The target is the Mga helix-turn-helix domain-containing protein from Weissella diestrammenae.

Target sequence: MNGEIMEIDNFFLNSRDIEKVQLIEFLLKINESIIEFDTIATEMFLSDYLIKQAVKDINLDALSINLPVLLEVKKRTIIKKPFLSRFINLQLRKLYFEHSENAIFSSHQSLLKKKLRL

Starting minibinder: SSSEEEMIEELLKLVARMFDEIEERAREIDGKMELVPEEKWEEIFREVEPEVLKEFIEVIKRNQ

Structure prediction before any mutation:
């Protein structure tokens, strides 16, 4: 599953969005609600700074589509809020593909707007 | 080039269909997709995404 997901995501999504998808997927596999930064760093090779930035960006993305805050950083842990789920992950993936589509289409706007919107 | 634009459009339509198929299968379990068990989500992803990836690769090959 993760291999097939990442191949499609890797084709379209930028590195920052891929990183956010990977973090959420990792957190969803863990049953515990509180995850140490060291666990994340070992699996994903992310620094404390990058982990904090990803959490901030995920929460901003959630807010942009009217979802509540999904993650909290407390000291050197991530706390998963109860709302975080596979359904929410799907909504975020759709958002990230929409961002990628808009970036691609901004250089081809007139042709693709006619084909996709009509 | 116009052939590259056509390939990208086709690939984006495949992605849109992938999300539609995933949600359609989830709605068969729960109409609002709020009560779908996590293991059912995993089954849906496992059934849908590899087939979409096969089509993805075929589109890319056809346009080399």
């Amino acid at each position: 599953m993760n291999g097939e997901i990442m191949e499609i995501d890797n084709f379209f999504l930028n590195s920052r969005d891929i990183e956010k998808v990977q973090l959420i997927e990792f957190l969803l596999k863990i049953n515990e609600s509180i995850i140490e930064f060291d666990t994340i760093a070992t699996e994903m090779f992310l620094s404390d700074y990058l982990i904090k930035q990803a959490v901030k960006d995920i929460n901003l993305d959630a807010l942009s589509i009217n979802l509540p805050v999904l993650l909290e950083v407390k000291k050197r842990t991530i706390i998963k809020k109860p709302f975080l789920s596979r359904f929410i992950n799907l909504q975020l993936r759709k958002l990230y593909f929409e961002h990628s589509e808009n970036a691609i289409f901004s250089s081809h706007q007139s042709l693709l707007k006619k084909k996709l919107r009509l | 080039s116009s052939s590259e634009e056509e390939m990208i459009e086709e690939l984006l339509k495949l992605v849109a269909r992938m999300f539609d198929e995933i949600e359609e299968r989830a709605r068969e379990i729960d109409g609002k997709m709020e009560l779908v068990p996590e293991e059912k989500w995993e089954e849906i992803f496992r059934e849908v995404e590899p087939e979409v990836l096969k089509e993805f690769i075929e589109v890319i090959k056809r346009n080399q």

Every structure and outcome here comes from computational prediction, not from measurement.

## Mutant 1: positions 38 and 56

Problem: The binder's Glu38 forms a salt bridge with target Arg86, and its Phe56 rests on target Ile8, Phe11 and Phe12. What does Glu38Tyr+Phe56Leu, on helix 2, do?

Solution: It ranks worse than the start, which remains the parent sequence. Tyr38 touches target Arg86 without the salt bridge, and Leu56 no longer reaches target Phe11. Losing either the charge or the ring could be responsible.

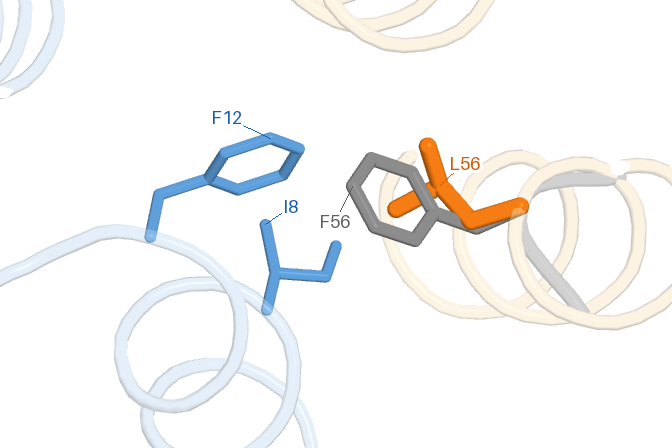
Phe56Leu beside target Ile8 and Phe12, with the old side chain overlaid in gray, the new one orange and target residues blue. Only one of the repeated predictions is pictured each time, with dashes for its possible hydrogen bonds; the description keeps to bonds found in a majority of the models.

## Mutant 2: positions 19, 23 and 38

Problem: On binder helix 1, Phe19 lies against target Leu90, Arg93, Lys94 and Phe97, and Glu23 pairs with target Lys94. Glu38 pairs with target Arg86. How does Phe19Ala+Glu23Met+Glu38Gly fare?

Solution: It ranks far lower, and the binder cannot be placed reliably. Removing a central ring and both acids plausibly strips away too much, though their shares cannot be separated.

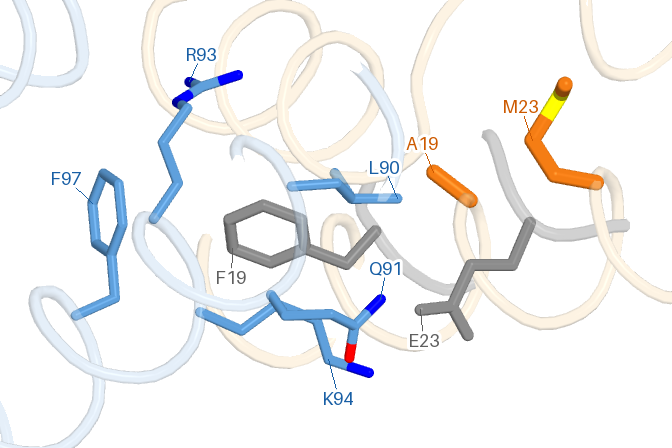
Phe19Ala+Glu23Met, overlaid on the parent's pose near target Leu90, Arg93, Lys94 and Phe97.

## Mutant 3: along helix 1

Problem: Binder Glu9 has no lasting contact, Leu12 touches target Phe12, Glu101 and Phe105, and Phe19 covers the patch around target Arg93. What follows from Glu9Arg+Leu12Met+Phe19Leu?

Solution: The predicted effect is negative. The binder shifts, with Arg9 pairing with target Glu101 and Met12 trading target Phe105 for Phe97. Leu19 loses target Arg93, so it may fill that patch less well.

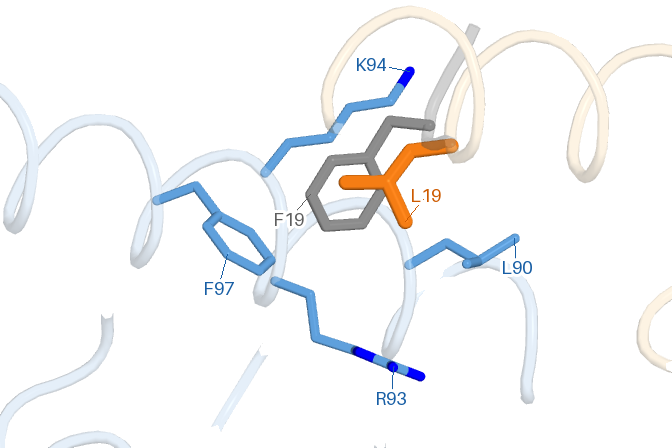
Phe19Leu among target Leu90, Arg93, Lys94 and Phe97.

## Mutant 4: positions 23 and 57

Problem: Binder Glu23 meets target Leu90 and Lys94, while Ile57 on helix 2 has no regular partner. Does Glu23Val+Ile57Lys matter?

Solution: The ranking is essentially unchanged. Val23 only grazes target Phe87 and Leu90, while Lys57 pairs with target Glu7. One salt bridge may offset the other, or neither may matter much.

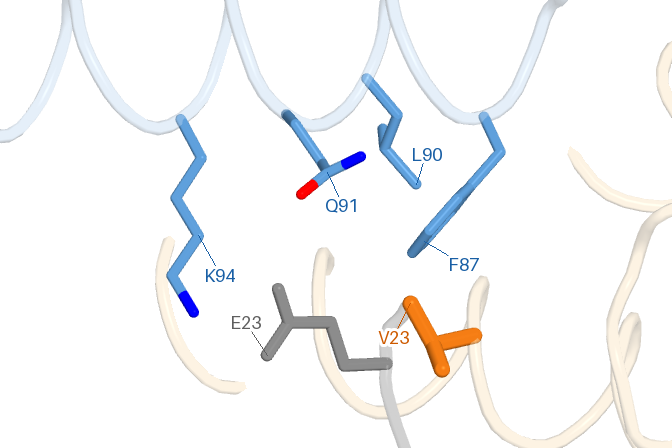
Glu23Val near target Phe87, Leu90 and Lys94.

## Mutant 5: along helix 2

Problem: Binder Glu38 and Glu49 pair with target Arg86 and Arg93, respectively, and Phe45 brushes target Arg86. What about Glu38Asp+Phe45Tyr+Glu49Asp?

Solution: It ranks about level with the parent sequence. Asp38 touches target Arg86, Asp49 touches target Met6, and Tyr45 makes only glancing contacts. Both salt bridges disappear, suggesting they are dispensable here, at least while the negative charges stay.

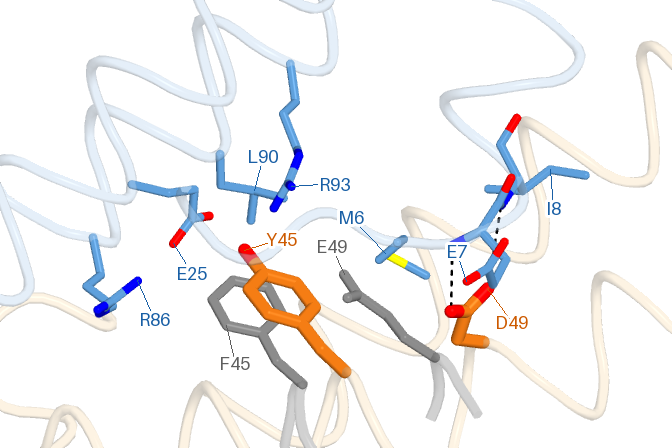
Phe45Tyr+Glu49Asp near target Met6, Glu25, Arg86, Leu90 and Arg93.

## Mutant 6: positions 41, 49 and 53

Problem: On binder helix 2, Trp41 covers target Arg86, Phe87 and Leu90; Glu49 meets target Ile5 and Arg93; Leu53 meets target Glu4, Glu7 and Ile8. Where does Trp41Tyr+Glu49Tyr+Leu53Met rank?

Solution: Far lower. In a shifted pose, Tyr41 keeps the same partners, Tyr49 moves to target Met6 and Ile8, and Met53 retains only target Ile8. Helix 2 may sit less well against the target's N-terminal segment.

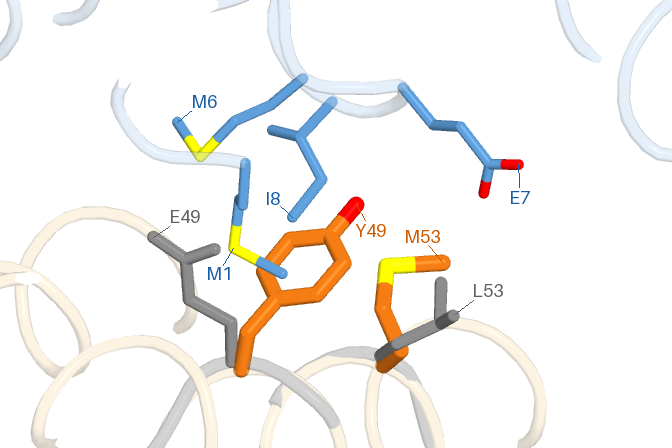
Glu49Tyr+Leu53Met near target Met6, Glu7 and Ile8, with the old binder overlaid.

## Mutant 7: positions 11, 49 and 56

Problem: Binder Leu11 and Phe56 share target Phe11 and Phe12, while Glu49 pairs with target Arg93. What would you expect from Leu11Asn+Glu49Asp+Phe56Val?

Solution: It underperforms badly in silico, with no dependable pose. Since mutant 5 tolerates Glu49Asp, suspicion falls on offering the target's aromatic rings a polar asparagine and a short valine.

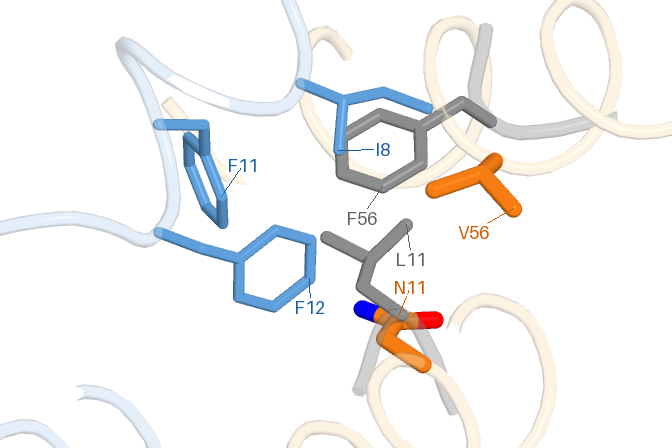
Leu11Asn+Phe56Val with target Ile8, Phe11 and Phe12.

## Mutant 8: positions 45 and 50

Problem: On binder helix 2, Phe45 skims target Arg86 and Pro50 touches target Glu4. How does Phe45Asp+Pro50Ala compare?

Solution: The predicted effect is neutral. Neither new residue holds a target contact, which suggests that both positions are peripheral in this pose.

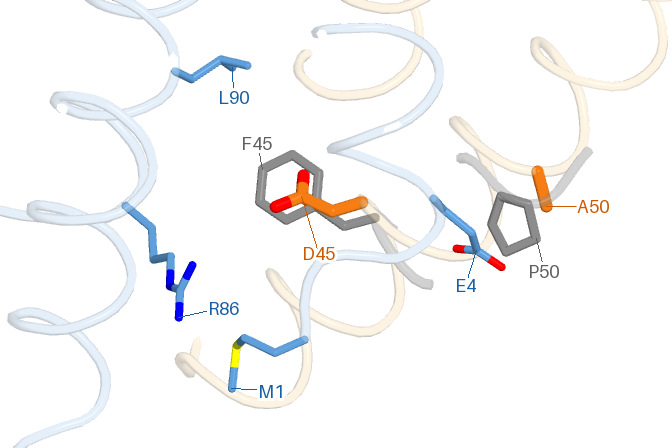
Phe45Asp+Pro50Ala with target Met1, Glu4, Arg86 and Leu90.

## Mutant 9: positions 18, 38 and 49

Problem: Met18 on binder helix 1 just reaches target Ile8 and Arg93, while Glu38 and Glu49 pair with the target's arginines. What does Met18Phe+Glu38Gln+Glu49Asp bring?

Solution: It is expected to hurt greatly, and no trustworthy pose emerges. A rigid ring at 18 might crowd the interface, or the charge at 38 might be missed, but there are no contacts to judge by.

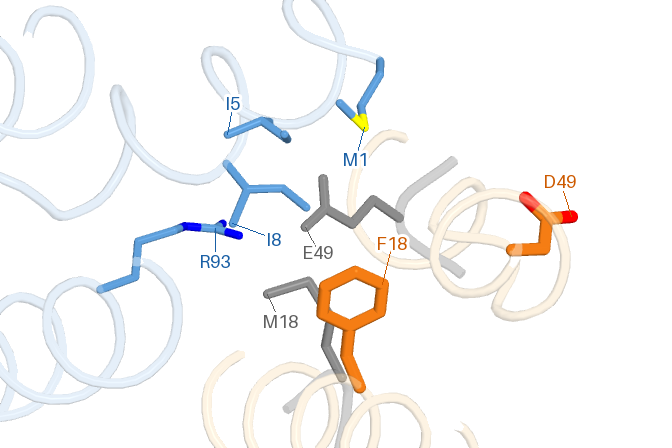
Met18Phe+Glu49Asp, overlaid on the parent's pose near target Ile5, Ile8 and Arg93.

## Mutant 10: positions 42 and 53

Problem: On binder helix 2, Glu42 grazes target Arg86, and Leu53 lies on target Glu4, Glu7 and Ile8. What happens with Glu42Phe+Leu53Trp?

Solution: The mutant ranks far worse. The binder moves: Phe42 meets target Glu4, Ile5 and Ile8, Trp53 finds no stable partner, and Trp41 leaves target Arg86 and Phe87. The added bulk seems to displace existing packing.

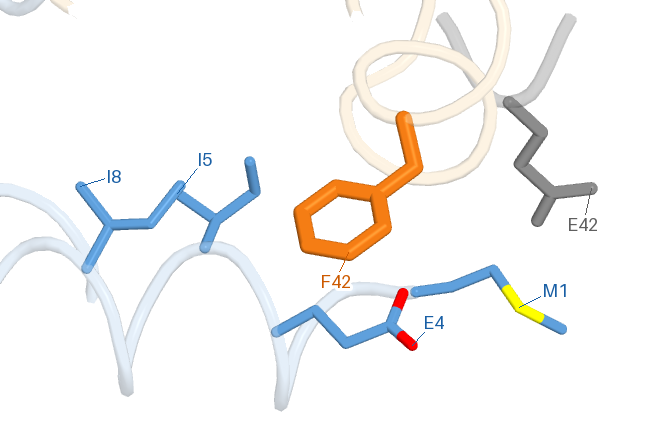
Glu42Phe near target Glu4, Ile5 and Ile8, with the old binder overlaid.

## Mutant 11: positions 12, 23 and 41

Problem: Binder Leu12 touches target Phe12, Glu101 and Phe105; Glu23 pairs with target Lys94; Trp41 covers target Arg86, Phe87 and Leu90. How does Leu12Lys+Glu23Val+Trp41Leu fare?

Solution: It outperforms the parent sequence in silico and replaces it. In a shifted pose, Lys12 lies along target Phe12 and Phe97 and hydrogen-bonds to target Asn102. Leu41 keeps target Arg86 and Phe87, Val23 brushes target Leu90, and binder Glu4 gains hydrogen bonds to target Ser106 and Gln109. Lysine's nonpolar stem and polar tip plausibly suit this mixed surface, but no mutation is tested alone.

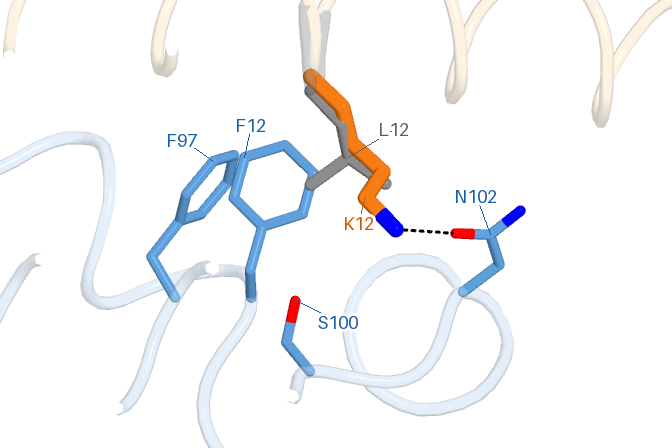
Leu12Lys near target Phe12, Phe97 and Asn102, with the old binder overlaid.

## Mutant 12: positions 11, 15 and 49

Problem: On binder helix 1, Leu11 now touches target Phe105, and Val15 sits against target Ile8, Asp9 and Phe97. Glu49 grazes target Arg93. What about Leu11Trp+Val15Met+Glu49Ala?

Solution: The predicted effect is strongly negative, and the binder's placement becomes uncertain. Larger side chains may not fit beneath helix 1, although losing Glu49 could contribute.

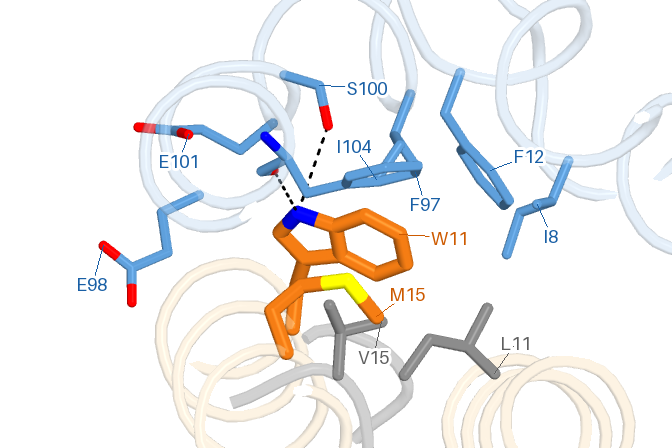
Leu11Trp+Val15Met with target Ile8, Phe12, Phe97 and Ile104.

## Mutant 13: positions 8, 15 and 19

Problem: Binder Ile8 touches target Asn102 and Phe105, while Val15 and Phe19 both meet target Asp9 and Phe97. What does Ile8Leu+Val15Arg+Phe19Tyr do?

Solution: It ranks far lower. Target Asp9 gains a salt bridge from Arg15 and a hydrogen bond from Tyr19, but binder Leu8 and Glu9 lose contacts with target Asn102. Burying polar groups may cost more than their new bonds repay.

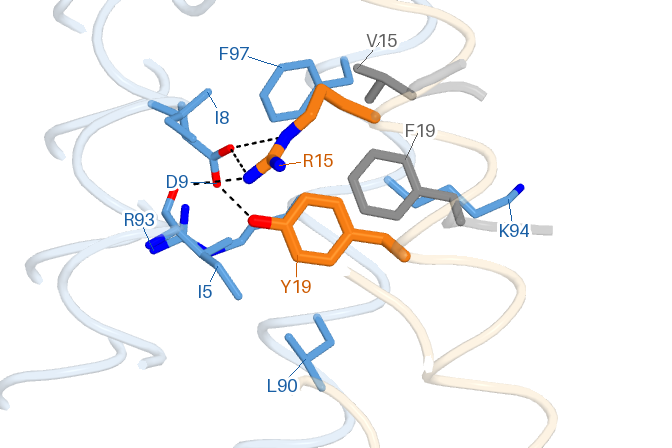
Val15Arg+Phe19Tyr among target Ile5, Ile8, Asp9, Arg93 and Phe97.

## Mutant 14: positions 27 and 50

Problem: Neither Arg27 on binder helix 1 nor Pro50 on helix 2 now keeps a target contact. Does Arg27Asn+Pro50Ser change anything?

Solution: It ranks higher and becomes the parent sequence. Neither new residue engages the target, yet binder Glu42, Phe45 and Arg46 gain contacts with target Arg86, Arg93 and Ile5, respectively. Proline disrupts helical hydrogen bonding, so its removal may let helix 2 settle, though Asn27 could also contribute. Pro50Ala brings no gain in mutant 8, so any such benefit depends on context.

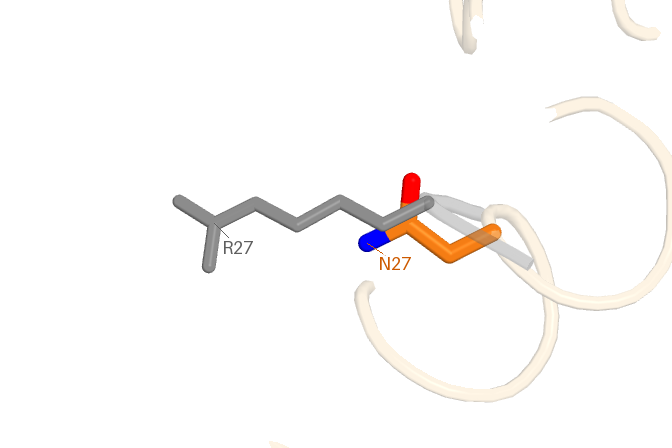
Arg27Asn, with no target residue near enough to draw.

## Mutant 15: positions 8, 15 and 19 again

Problem: Binder Ile8 still touches target Asn102 and Phe105. Val15 meets target Ile8, Asp9, Phe12 and Phe97, and Phe19 spans target Asp9 and the Phe97 patch. Where does Ile8Leu+Val15Leu+Phe19Tyr land?

Solution: It ranks far worse. Leu8 adds target Phe12, Leu15 keeps valine's partners, and Tyr19 hydrogen-bonds to target Asp9, but binder Glu5 and Glu9 lose their bonds to target Asn102. The altered shapes may nudge helix 1 out of place.

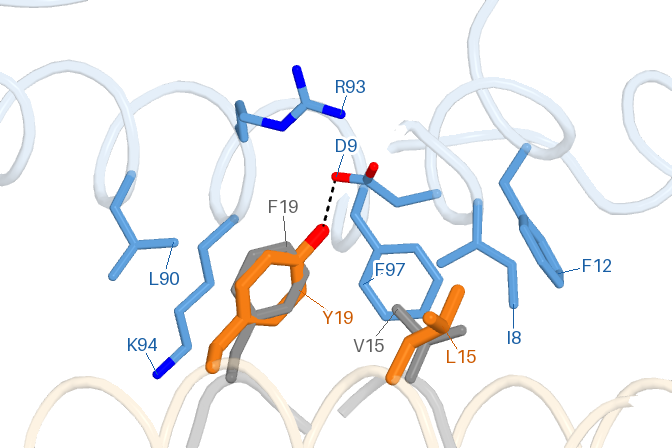
Val15Leu+Phe19Tyr among target Ile8, Asp9, Phe12, Arg93 and Phe97.

## Mutant 16: two isoleucines

Problem: Binder Ile8 rests on target Asn102 and Phe105, and Ile57 now rests on target Leu116 and Leu118. What follows from Ile8Leu+Ile57Lys?

Solution: The pair is expected to hurt. Both keep those partners and Leu8 adds target Phe12, but binder Glu4 and Glu5 lose hydrogen bonds. Lys57, tolerated in the earlier pose, now puts charge beside leucines, so either mutation could be responsible.

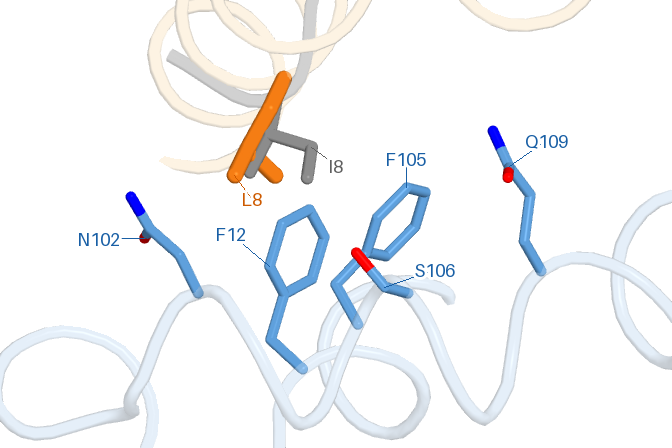
Ile8Leu near target Phe12, Asn102 and Phe105.

## Mutant 17: positions 5, 38 and 41

Problem: Glu5 on binder helix 1 hydrogen-bonds to target Asn102, Glu38 holds target Arg86 by side chain and backbone, and Leu41 touches target Arg86 and Phe87. How does Glu5Tyr+Glu38Val+Leu41Ile compare?

Solution: It underperforms in silico. Tyr5 merely grazes target Asn102, Val38 disengages, and Ile41 keeps only target Phe87. Reduced contact around target Arg86 is a plausible cause.

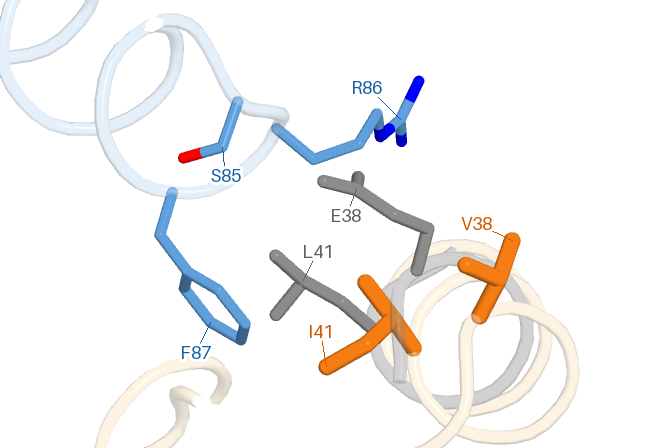
Glu38Val+Leu41Ile beside target Ser85, Arg86 and Phe87.

## Mutant 18: positions 15 and 60

Problem: Binder Val15 nestles among target Ile8, Asp9, Phe12 and Phe97, while Ile60, late in helix 2, touches target Lys113 and Leu118. What does Val15Leu+Ile60Val do?

Solution: It ranks lower. Both positions keep their partners, so their own contacts do not explain this. Elsewhere, binder Asp20 loses its salt bridge with target Lys94 and Arg46 leaves target Ile5, perhaps reflecting a subtly altered fit.

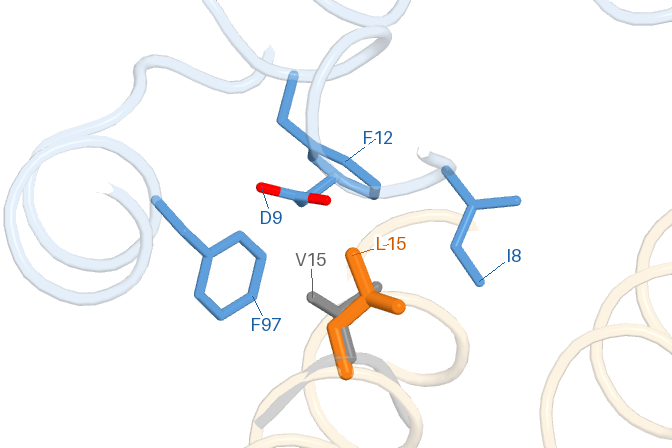
Val15Leu among target Ile8, Asp9, Phe12 and Phe97.

## Mutant 19: positions 4, 26 and 45

Problem: On binder helix 1, Glu4 hydrogen-bonds to target Ser106 and Gln109, and Ala26 has no consistent partner. Phe45 lies on target Ile5, Leu90 and Arg93. What about Glu4Leu+Ala26Gly+Phe45Val?

Solution: The ranking hardly moves, and the parent sequence stays. Leu4 and Val45 make only faint contacts, while binder Glu34 gains target Phe87 and Glu49 pairs with target Arg93. The lost contacts may be minor or compensated.

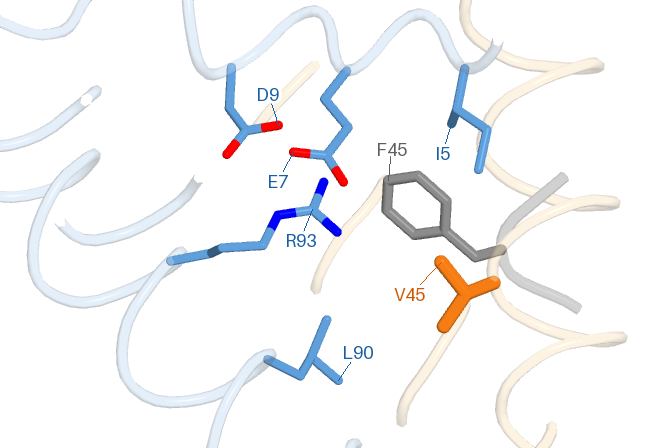
Phe45Val near target Ile5, Leu90 and Arg93.

## What the predictions favor

The best design is mutant 14, which carries Leu12Lys+Glu23Val+Arg27Asn+Trp41Leu+Pro50Ser. It ranks far better than the start, and its interface is predicted with confidence.

Final sequence: SSSEEEMIEELKKLVARMFDEIVERANEIDGKMELVPEEKLEEIFREVESEVLKEFIEVIKRNQ

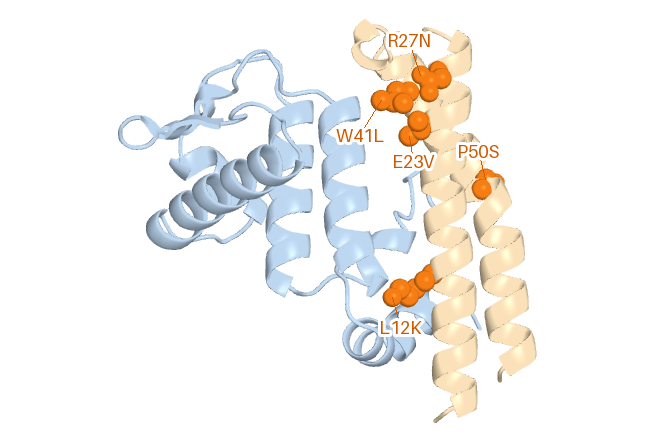
The final complex, with the target pale blue, the binder pale orange and side chains that differ from the start as orange spheres.

The predictions favor a closely fitted, mostly nonpolar face on binder helix 1: Ile8 on target Phe105, a small Val15 among target Ile8, Phe12 and Phe97, and Phe19 against target Leu90, Arg93, Lys94 and Phe97. Lys12 links the aromatic surface to target Asn102.

On binder helix 2, they favor an acid at 38 beside target Arg86, leucine at 41 on target Phe87, and serine at 50 in this background. Nonpolar Phe56, Ile57 and Ile60 cover the target's C-terminal end, while position 45 tolerates varied side chains.

Because the mutations come in groups, these preferences are inferences. They argue against enlarging binder position 15, replacing Phe19, shrinking Phe56 or removing the charge at 38, and against adding polar groups to the central patch merely to gain a hydrogen bond.